The target is an anti-sigma factor antagonist from Lentzea.

Target sequence: MLVVTTAESSGVSTVLTVAGVLDTDGAERLLSRIDRLLGQGRRRLVLDLDGVEFCDSSGVSALVRGHARASAAAGGLRIAAASPQVLKVLKISGLARMFGLKSTVDKLASANTVRS

Starting nanobody binder, numbered sequentially along the chain: QVQLVETGGGLVQPGGSLRLSCTASGYDIEYLSGNWVRQAPGKGLEWLSGIRGVDGNTYYVDSVKGRFTISRDNAKNTLYLQMNSLQPDDTAVYFCARFVSYPAPGRTLSRWGQGTQVTVSS

The predicted pose of the binder on its target:
């Protein structure tokens, strides 16, 4: 079962902490919460997926659709942390940059700094 | 794959200063809260300081207010603890940590670095 909690909120960003299984049912729960926040005017959303144990294609689809809905509302959706399984799925799918994941970017930035 | 790596510990004389660093990967310090915790020899864990991700507000346990300062460098994805006026009872292993509590079903997730030793001695 997927649990979605608004963990932190400011005038700029709202952090959703997500735990459990991001399958067909989990995808529906996540998108429902995103839609509610967008309807309340919370348009800059940050997902913490470190507690997500499993993510299938329905879960990936929900992340992409949530990103599109937040972007259409003149906001954004990013992922600030991911469990190893979710990170692997996003990297294999070529979607990590869409959500602003820093682990790969931080390594590249460090390498470039050394070379310059 | 959240990883936290602490550096900057060492031996320092009473009254001295150290700055601890915690470099994160898989974890975006700009948006998510970060914490410093210590464990003195033979004692339990003591939360010292936190920085809230969404607004950058900082929090301290009373015993370190005015001496310790938490900060972050978002470009380097690094959390810092500046420690001034160190005394022998500040001797401990210092950890950066992330805590997540899920209200139902009461699940808690924590991520820790390996820790860095700080020793305050003449």
């Amino acid at each position: 079962m997927l649990v979605v909690t608004t963990a932190e909120s400011s005038g700029v960003s709202t952090v959703l902490t997500v735990a459990g299984v991001l399958d067909t049912d989990g995808a529906e729960r996540l998108l429902s919460r995103i839609d509610r926040l967008l309807g309340q005017g919370r348009r800059r959303l940050v997902l913490d997926l470190d507690g997500v144990e499993f993510c299938d294609s329905s879960g990936v689809s929900a992340l992409v659709r949530g990103h599109a809905r937040a972007s259409a509302a003149a906001g954004g959706l990013r992922i600030a942390a991911a469990s190893p399984q979710v990170l692997k799925v996003l990297k294999i799918s070529g979607l990590a940059r869409m959500f602003g994941l820093k682990s790969t970017v931080d390594k590249l930035a460090s390498a470039n700094t050394v070379r310059s | 794959q959240v990883q936290l790596v602490e550096t900057g510990g060492g031996l320092v004389q009473p009254g001295g200063s150290l700055r601890l660093s915690c470099t994160a990967s898989g974890y975006d310090i700009e948006y998510l809260s970060g914490n410093w915790v210590r464990q003195a020899p033979g004692k339990g864990l003591e939360w010292l300081s936190g920085i809230r991700g969404v607004d950058g507000n900082t929090y301290y346990v009373d015993s370190v207010k005015g001496r310790f300062t938490i900060s972050r460098d978002n470009a380097k994805n690094t959390l810092y603890l500046q420690m001034n006026s160190l005394q022998p009872d500040d001797t401990a292993v210092y950890f950066c940590a992330r805590f997540v509590s899920y209200p139902a079903p009461g699940r808690t997730l924590s991520r820790w670095g390996q820790g860095t030793q700080v020793t305050v001695s003449s």

All structures and binding outcomes here are computed, and none has been measured.

Problem: Does Val54Asn in the binder favour binding or disfavour it?

Solution: Neither, the prediction suggests, so the starting design remains the reference on which variants are built. Val54, in CDR2, rests against target Glu8, Ser10 and Val15, and its backbone hydrogen-bonds to Glu8. Asparagine instead bonds to the backbone of target Ser13, which may offset what is lost.

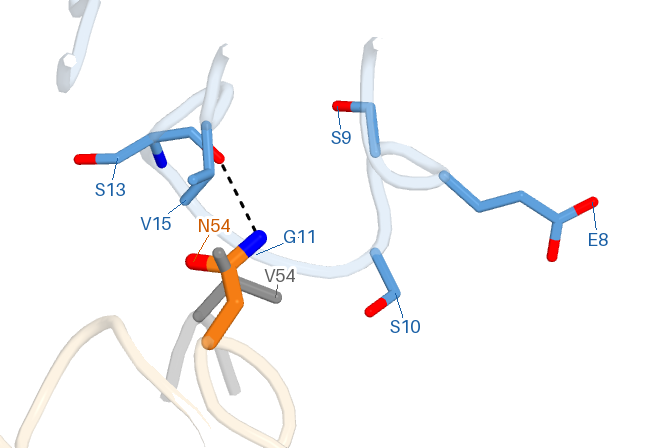
Val54Asn, with the old side chain in gray, the new one in orange and target residues, including Glu8, Ser13 and Val15, in blue. Throughout, dashed lines are the polar contacts of just the one model drawn; only those that persist from model to model count as bonds in the text.

Problem: What happens to affinity when Tyr27Arg is introduced into the binder?

Solution: Predicted affinity falls sharply. Tyr27, in CDR1, only grazes target Ala80 and Ala81, yet with arginine the binder cannot be placed reliably. Such light contacts do not explain the loss, though the ring may help shape the loop.

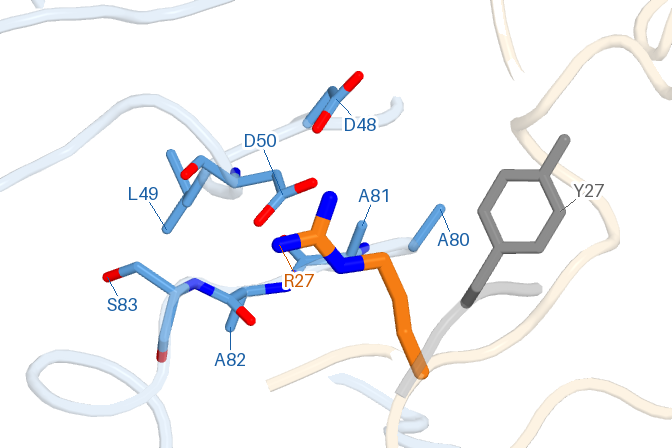
Tyr27Arg laid onto the earlier design's pose, near target Asp50, Ala80 and Ala81.

Problem: So if I introduce Val54Leu + Pro105Leu, does binding go down?

Solution: No, predicted binding goes up, and this variant becomes the reference. Leu54 keeps valine's contact with target Val15, reaches Ser9 and forms a backbone hydrogen bond with Ser10. In CDR3, Pro105 hardly reaches target Val3, whereas Leu105 lies against both Val3 and Ala19. Larger nonpolar side chains plausibly cover these patches better, but neither substitution can be credited alone.

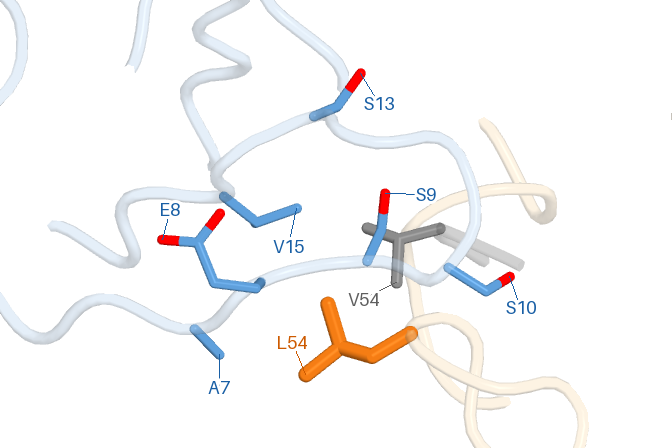
Val54Leu beside target Glu8, Ser9, Ser10 and Val15.

Problem: Gly34Met: keep or toss, binding-wise?

Solution: Keep; modelled binding improves, making this the reference. Neither residue at this CDR1 position has a lasting contact with the target. Binder Leu54 gains a contact with target Ser13, so methionine may act indirectly, by supporting the loops.

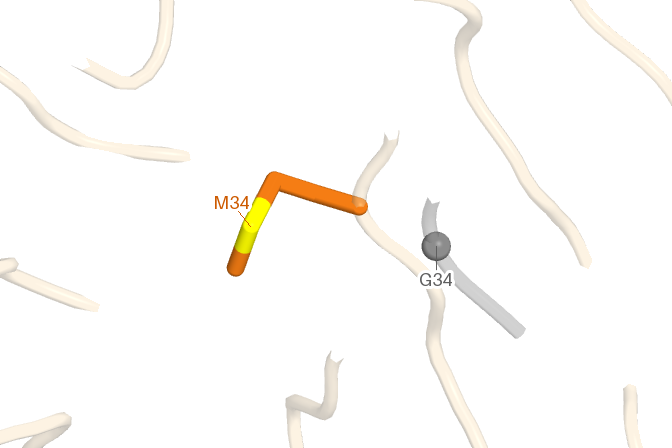
Gly34Met, with no target residue close enough to draw.

Problem: Does Asp55Glu favour binding or disfavour it?

Solution: It favours predicted binding and joins the reference. This CDR2 residue keeps its charge and merely shifts from brushing target Glu8 to brushing Ser9. Elsewhere, target Lys102 gains a backbone hydrogen bond with binder Gly26 and a salt bridge with binder Asp28, so the benefit may arise at a distance.

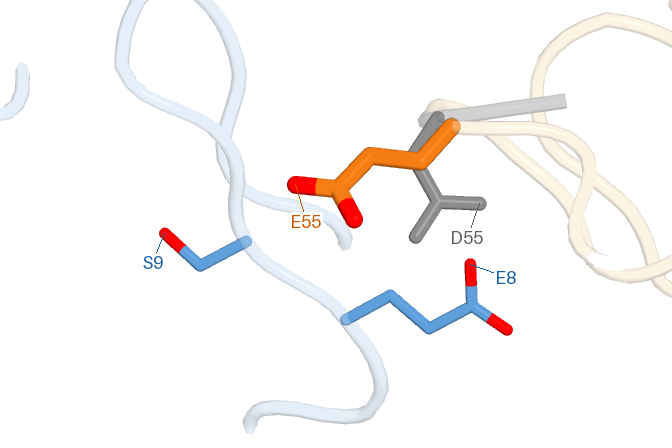
Asp55Glu beside target Glu8 and Ser9.

Problem: What happens to affinity with Arg98Thr?

Solution: Computed affinity falls steeply. Arg98, in CDR3, forms salt bridges with target Asp48 and Asp50, while threonine makes no stable contact. This acidic patch appears to need a long, positively charged partner.

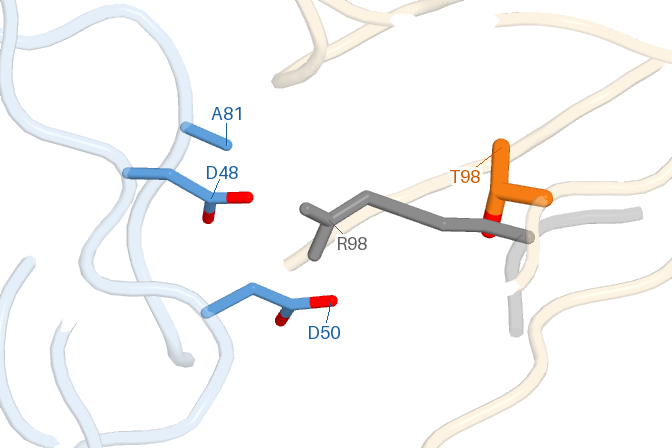
Arg98Thr with target Asp48, Asp50 and Ala81.

Problem: So if I introduce Arg107Asn, does binding go down?

Solution: Yes, it is predicted to drop. Arg107, in CDR3, pairs with the charge of target Glu53 and hydrogen-bonds to the backbone of target Gly51. Asparagine does neither, presumably because it is neutral and shorter.

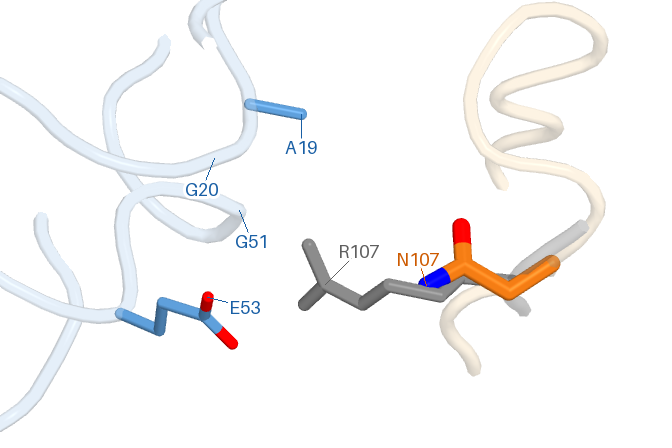
Arg107Asn near target Gly51 and Glu53.

Problem: Arg107Val: keep or toss?

Solution: Toss; predicted binding worsens greatly. Valine also gives up target Gly51 and Glu53, again pointing to arginine's charge and reach. The contacts do not show why it fares worse than asparagine.

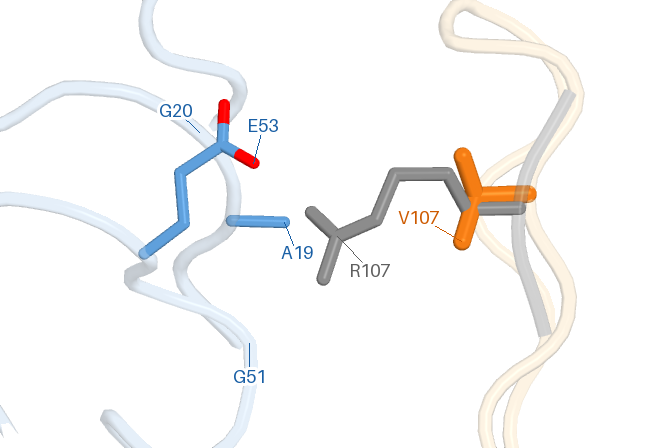
Arg107Val near target Ala19, Gly51 and Glu53.

Problem: Does Asp28Tyr favour binding or disfavour it?

Solution: It disfavours it in the model. Asp28, in CDR1, forms salt bridges with target Arg78 and Lys102. Tyrosine preserves the backbone hydrogen bond to target Ala80 and adds contacts with target Gly100 and Leu101, but these apparently cannot replace a negative charge facing a basic patch.

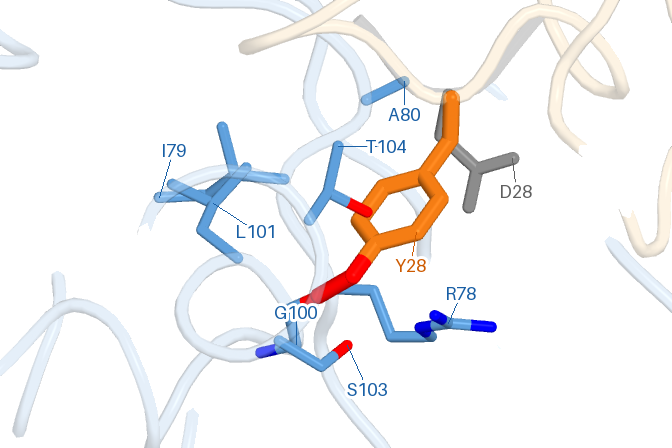
Asp28Tyr among target Arg78, Ala80, Gly100 and Leu101.

Problem: What happens to affinity when Leu105Tyr + Arg111Lys is introduced?

Solution: Predicted affinity falls. Tyr105 still covers target Val3 and Ala19 and extends to Gly20. Also in CDR3, the salt bridge from Arg111 to target Asp50 dwindles to a faint contact with lysine. Arginine's longer reach and broad charged group may matter, although the paired substitutions leave the cause uncertain.

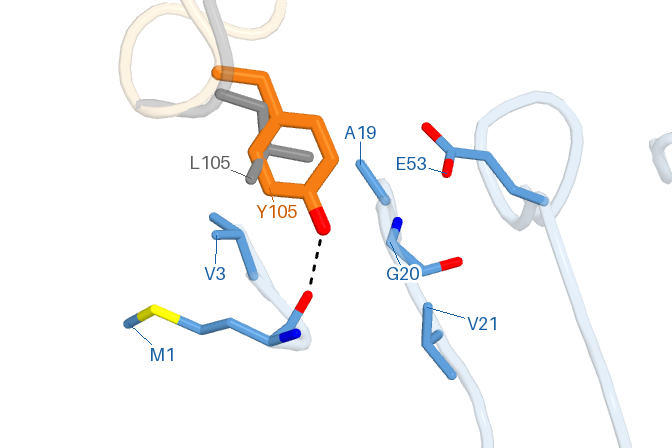
Leu105Tyr beside target Val3, Ala19 and Gly20.

Problem: So if I introduce Gly53His, does binding go down?

Solution: Yes, computed binding drops. Gly53, in CDR2, skims target Glu8, and histidine only skims Ala7 and Val15. Binder Arg52 loses its salt bridge to target Glu8, suggesting that a bulky neighbour disturbs it.

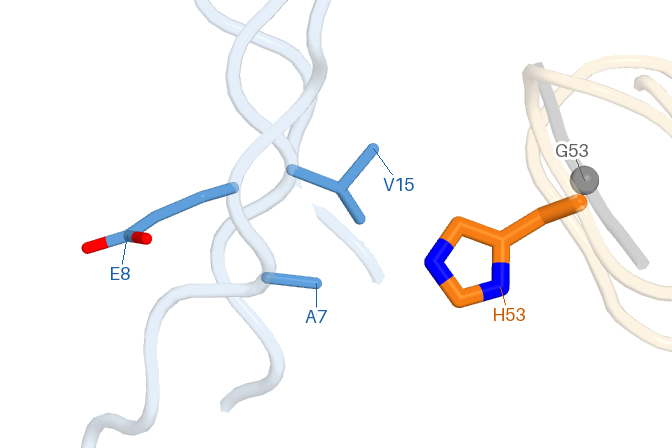
Gly53His near target Ala7, Glu8 and Val15.

Problem: Tyr102Phe + Ala104Gly: keep or toss?

Solution: Toss; binding is expected to worsen. In CDR3, Phe102 still sits against target Thr17, Ala19 and Gly51, but lacks tyrosine's hydroxyl and loses the hydrogen bond to the Gly51 backbone. Gly104 gives up alanine's contact with target Val3. Either loss, or a floppier loop, could be responsible.

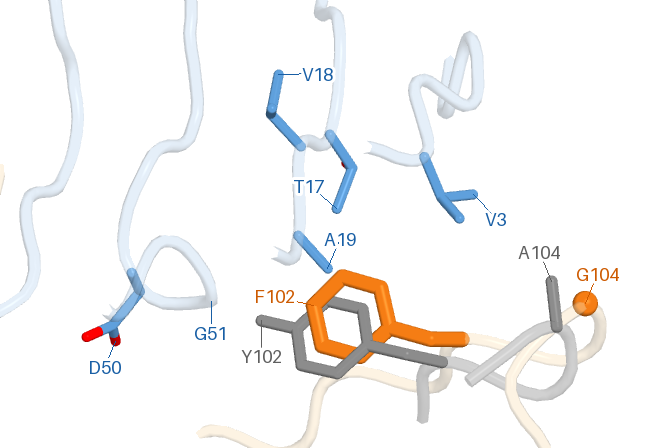
Tyr102Phe + Ala104Gly with target Val3, Thr17, Ala19 and Gly51.

Problem: Does Arg111Tyr favour binding or disfavour it?

Solution: It strongly disfavours predicted binding. Tyrosine touches target Asp50 and hydrogen-bonds to it, but arginine's salt bridge is gone, and binder Tyr27 loses its own hold on that aspartate. A neutral hydrogen bond seems a poor replacement for the charge pair.

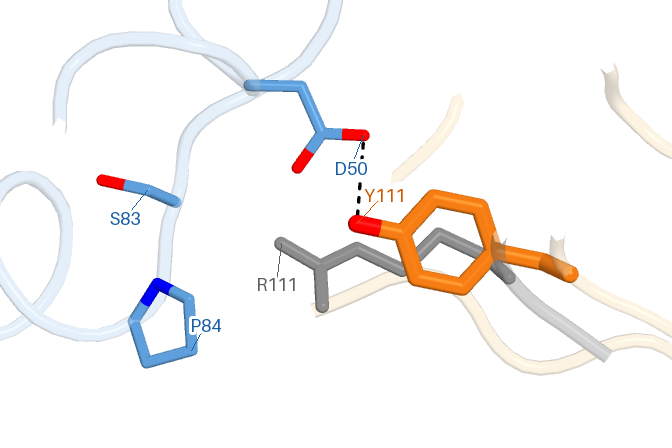
Arg111Tyr near target Asp50, Ser83 and Pro84.

Problem: What happens to affinity with Tyr27Ile?

Solution: Modelled affinity falls a long way. In the current reference, Tyr27 hydrogen-bonds to target Asp50 and lies against it and Ala81. Isoleucine meets target Pro84 instead, the binder shifts, and its Gly26 and Asp28 lose their bonds to target Lys102. Together with Tyr27Arg, this suggests that tyrosine helps seat CDR1.

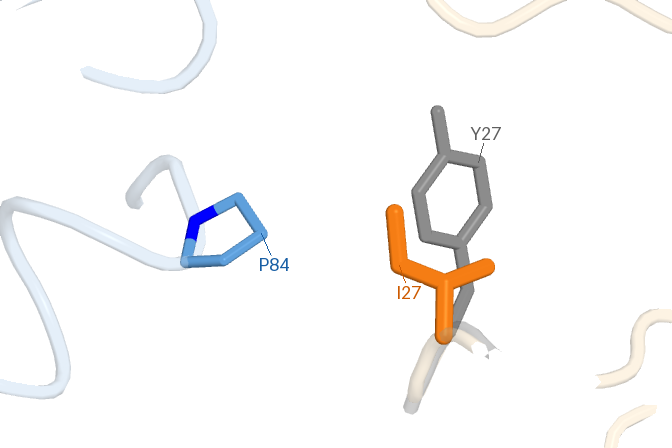
Tyr27Ile near target Pro84, with the old binder laid onto the new pose.

Problem: So if I introduce Arg98Ser + Ala104Met, does binding go down?

Solution: Yes, predicted binding drops severely. No dependable complex emerges, so the new contacts are unknown. In the reference, Arg98 bridges to target Asp48 and Asp50, and Ala104 touches target Val3. Arg98Thr makes the missing arginine a likely cause, but methionine's bulk may contribute.

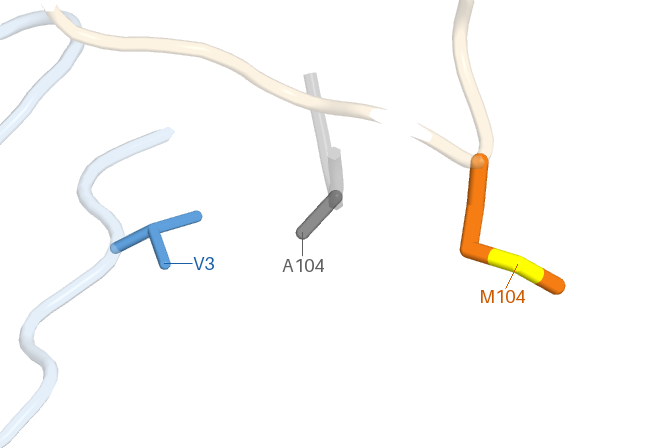
Ala104Met near target Val3, with the variant laid onto the earlier design's pose.

Problem: Arg98Leu: keep or toss, binding-wise?

Solution: Toss; computed binding is far worse, and the binder finds no convincing placement. Nonpolar leucine cannot form salt bridges with target Asp48 and Asp50. Like threonine and serine, it removes a charge that appears to anchor the interface.

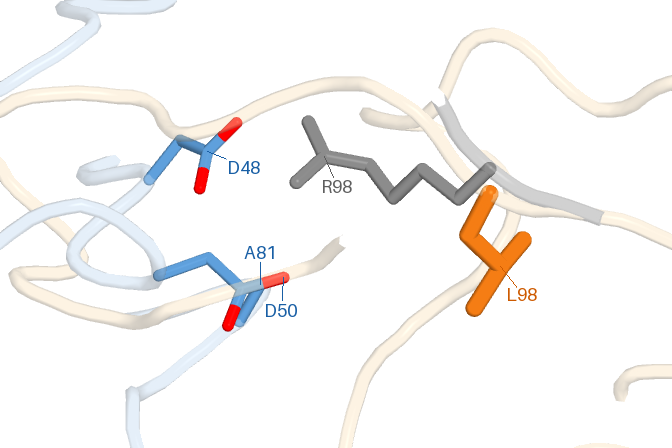
Arg98Leu laid onto the earlier design's pose, near target Asp48, Asp50 and Ala81.

Problem: Does Leu109Asn favour binding or disfavour it?

Solution: It is predicted to disfavour it. Leu109, in CDR3, leans on target Asp50. Asparagine hydrogen-bonds to that residue instead, while binder Tyr27 loses contact with it. The new bond may simply displace an existing one while sacrificing leucine's packing.

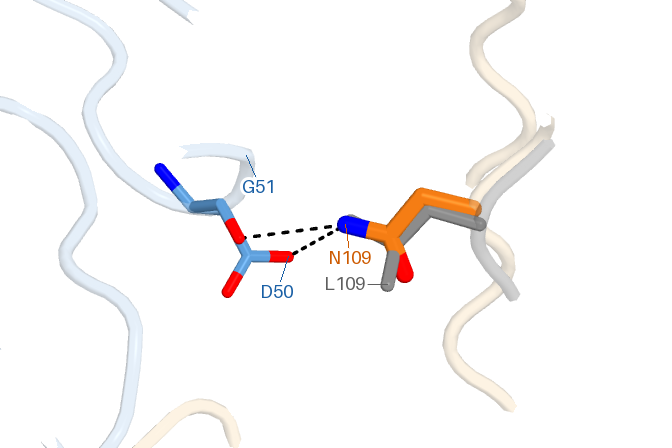
Leu109Asn beside target Asp50 and Gly51.

Problem: What happens to affinity when Gly53Ala is introduced?

Solution: Predicted affinity holds about steady, and the reference keeps glycine. Alanine makes fuller contact with target Glu8, while binder Gly26 and Asn77 lose contacts with target Lys102. Compared with histidine, a small side chain seems easier to accommodate here.

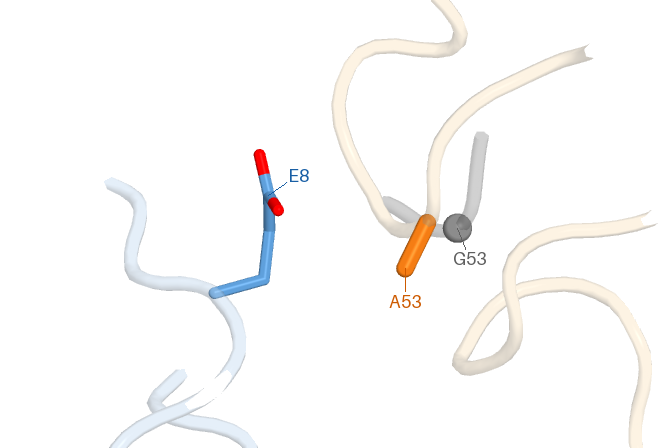
Gly53Ala beside target Glu8.

Problem: So if I introduce Phe99Leu, does binding go down?

Solution: No, it goes up in the prediction, and this variant becomes the reference. Neither side chain at this CDR3 position engages the target steadily. Binder Arg52 gains a hydrogen bond to the backbone of target Ala7 and packing against Glu8, but it does so with Arg107Asn too, so the contacts leave the improvement largely unexplained.

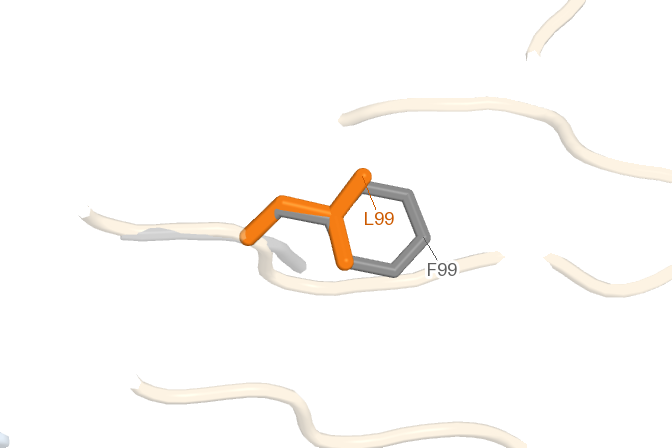
Phe99Leu, with no target residue near enough to draw.

The best design carries Gly34Met + Val54Leu + Asp55Glu + Phe99Leu + Pro105Leu. Its interface is modelled with confidence, and it ranks far above the start in predicted binding.

Its sequence: QVQLVETGGGLVQPGGSLRLSCTASGYDIEYLSMNWVRQAPGKGLEWLSGIRGLEGNTYYVDSVKGRFTISRDNAKNTLYLQMNSLQPDDTAVYFCARLVSYPALGRTLSRWGQGTQVTVSS

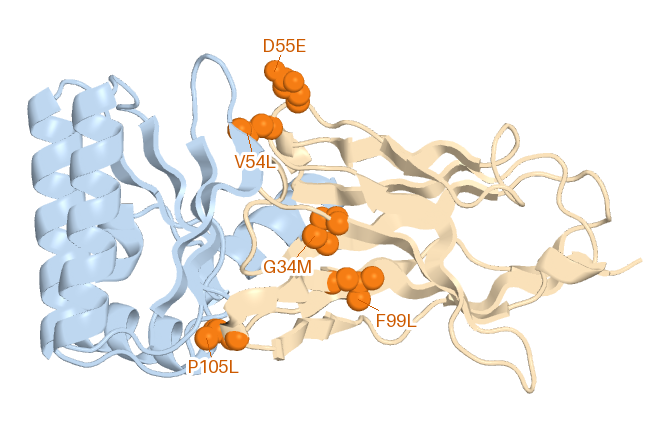
The whole final complex, with the target in pale blue, the binder in pale orange and side chains that differ from the start as orange spheres.

The predictions favour a binder that matches this target's charges: Arg98 facing target Asp48 and Asp50, Arg111 facing target Asp50, Arg107 facing target Glu53, and Asp28 facing target Arg78. Around target Asp50 they also favour the ring and hydroxyl of binder Tyr27 and the nonpolar side chain of binder Leu109.

Paired substitutions give less certain support for binder Leu54 against target Val15, binder Ala104 and Leu105 over the target's Val3 and Ala19 patch, and binder Tyr102 bonded to target Gly51. The binder's Met34, Glu55 and Leu99 are favoured despite little or no direct contact.

The changes to avoid, by these predictions, are neutralising the charge pairs, replacing binder Tyr27 and putting a bulky residue at binder position 53. Where a variant trades one of those salt bridges for a hydrogen bond and extra packing, predicted binding still falls.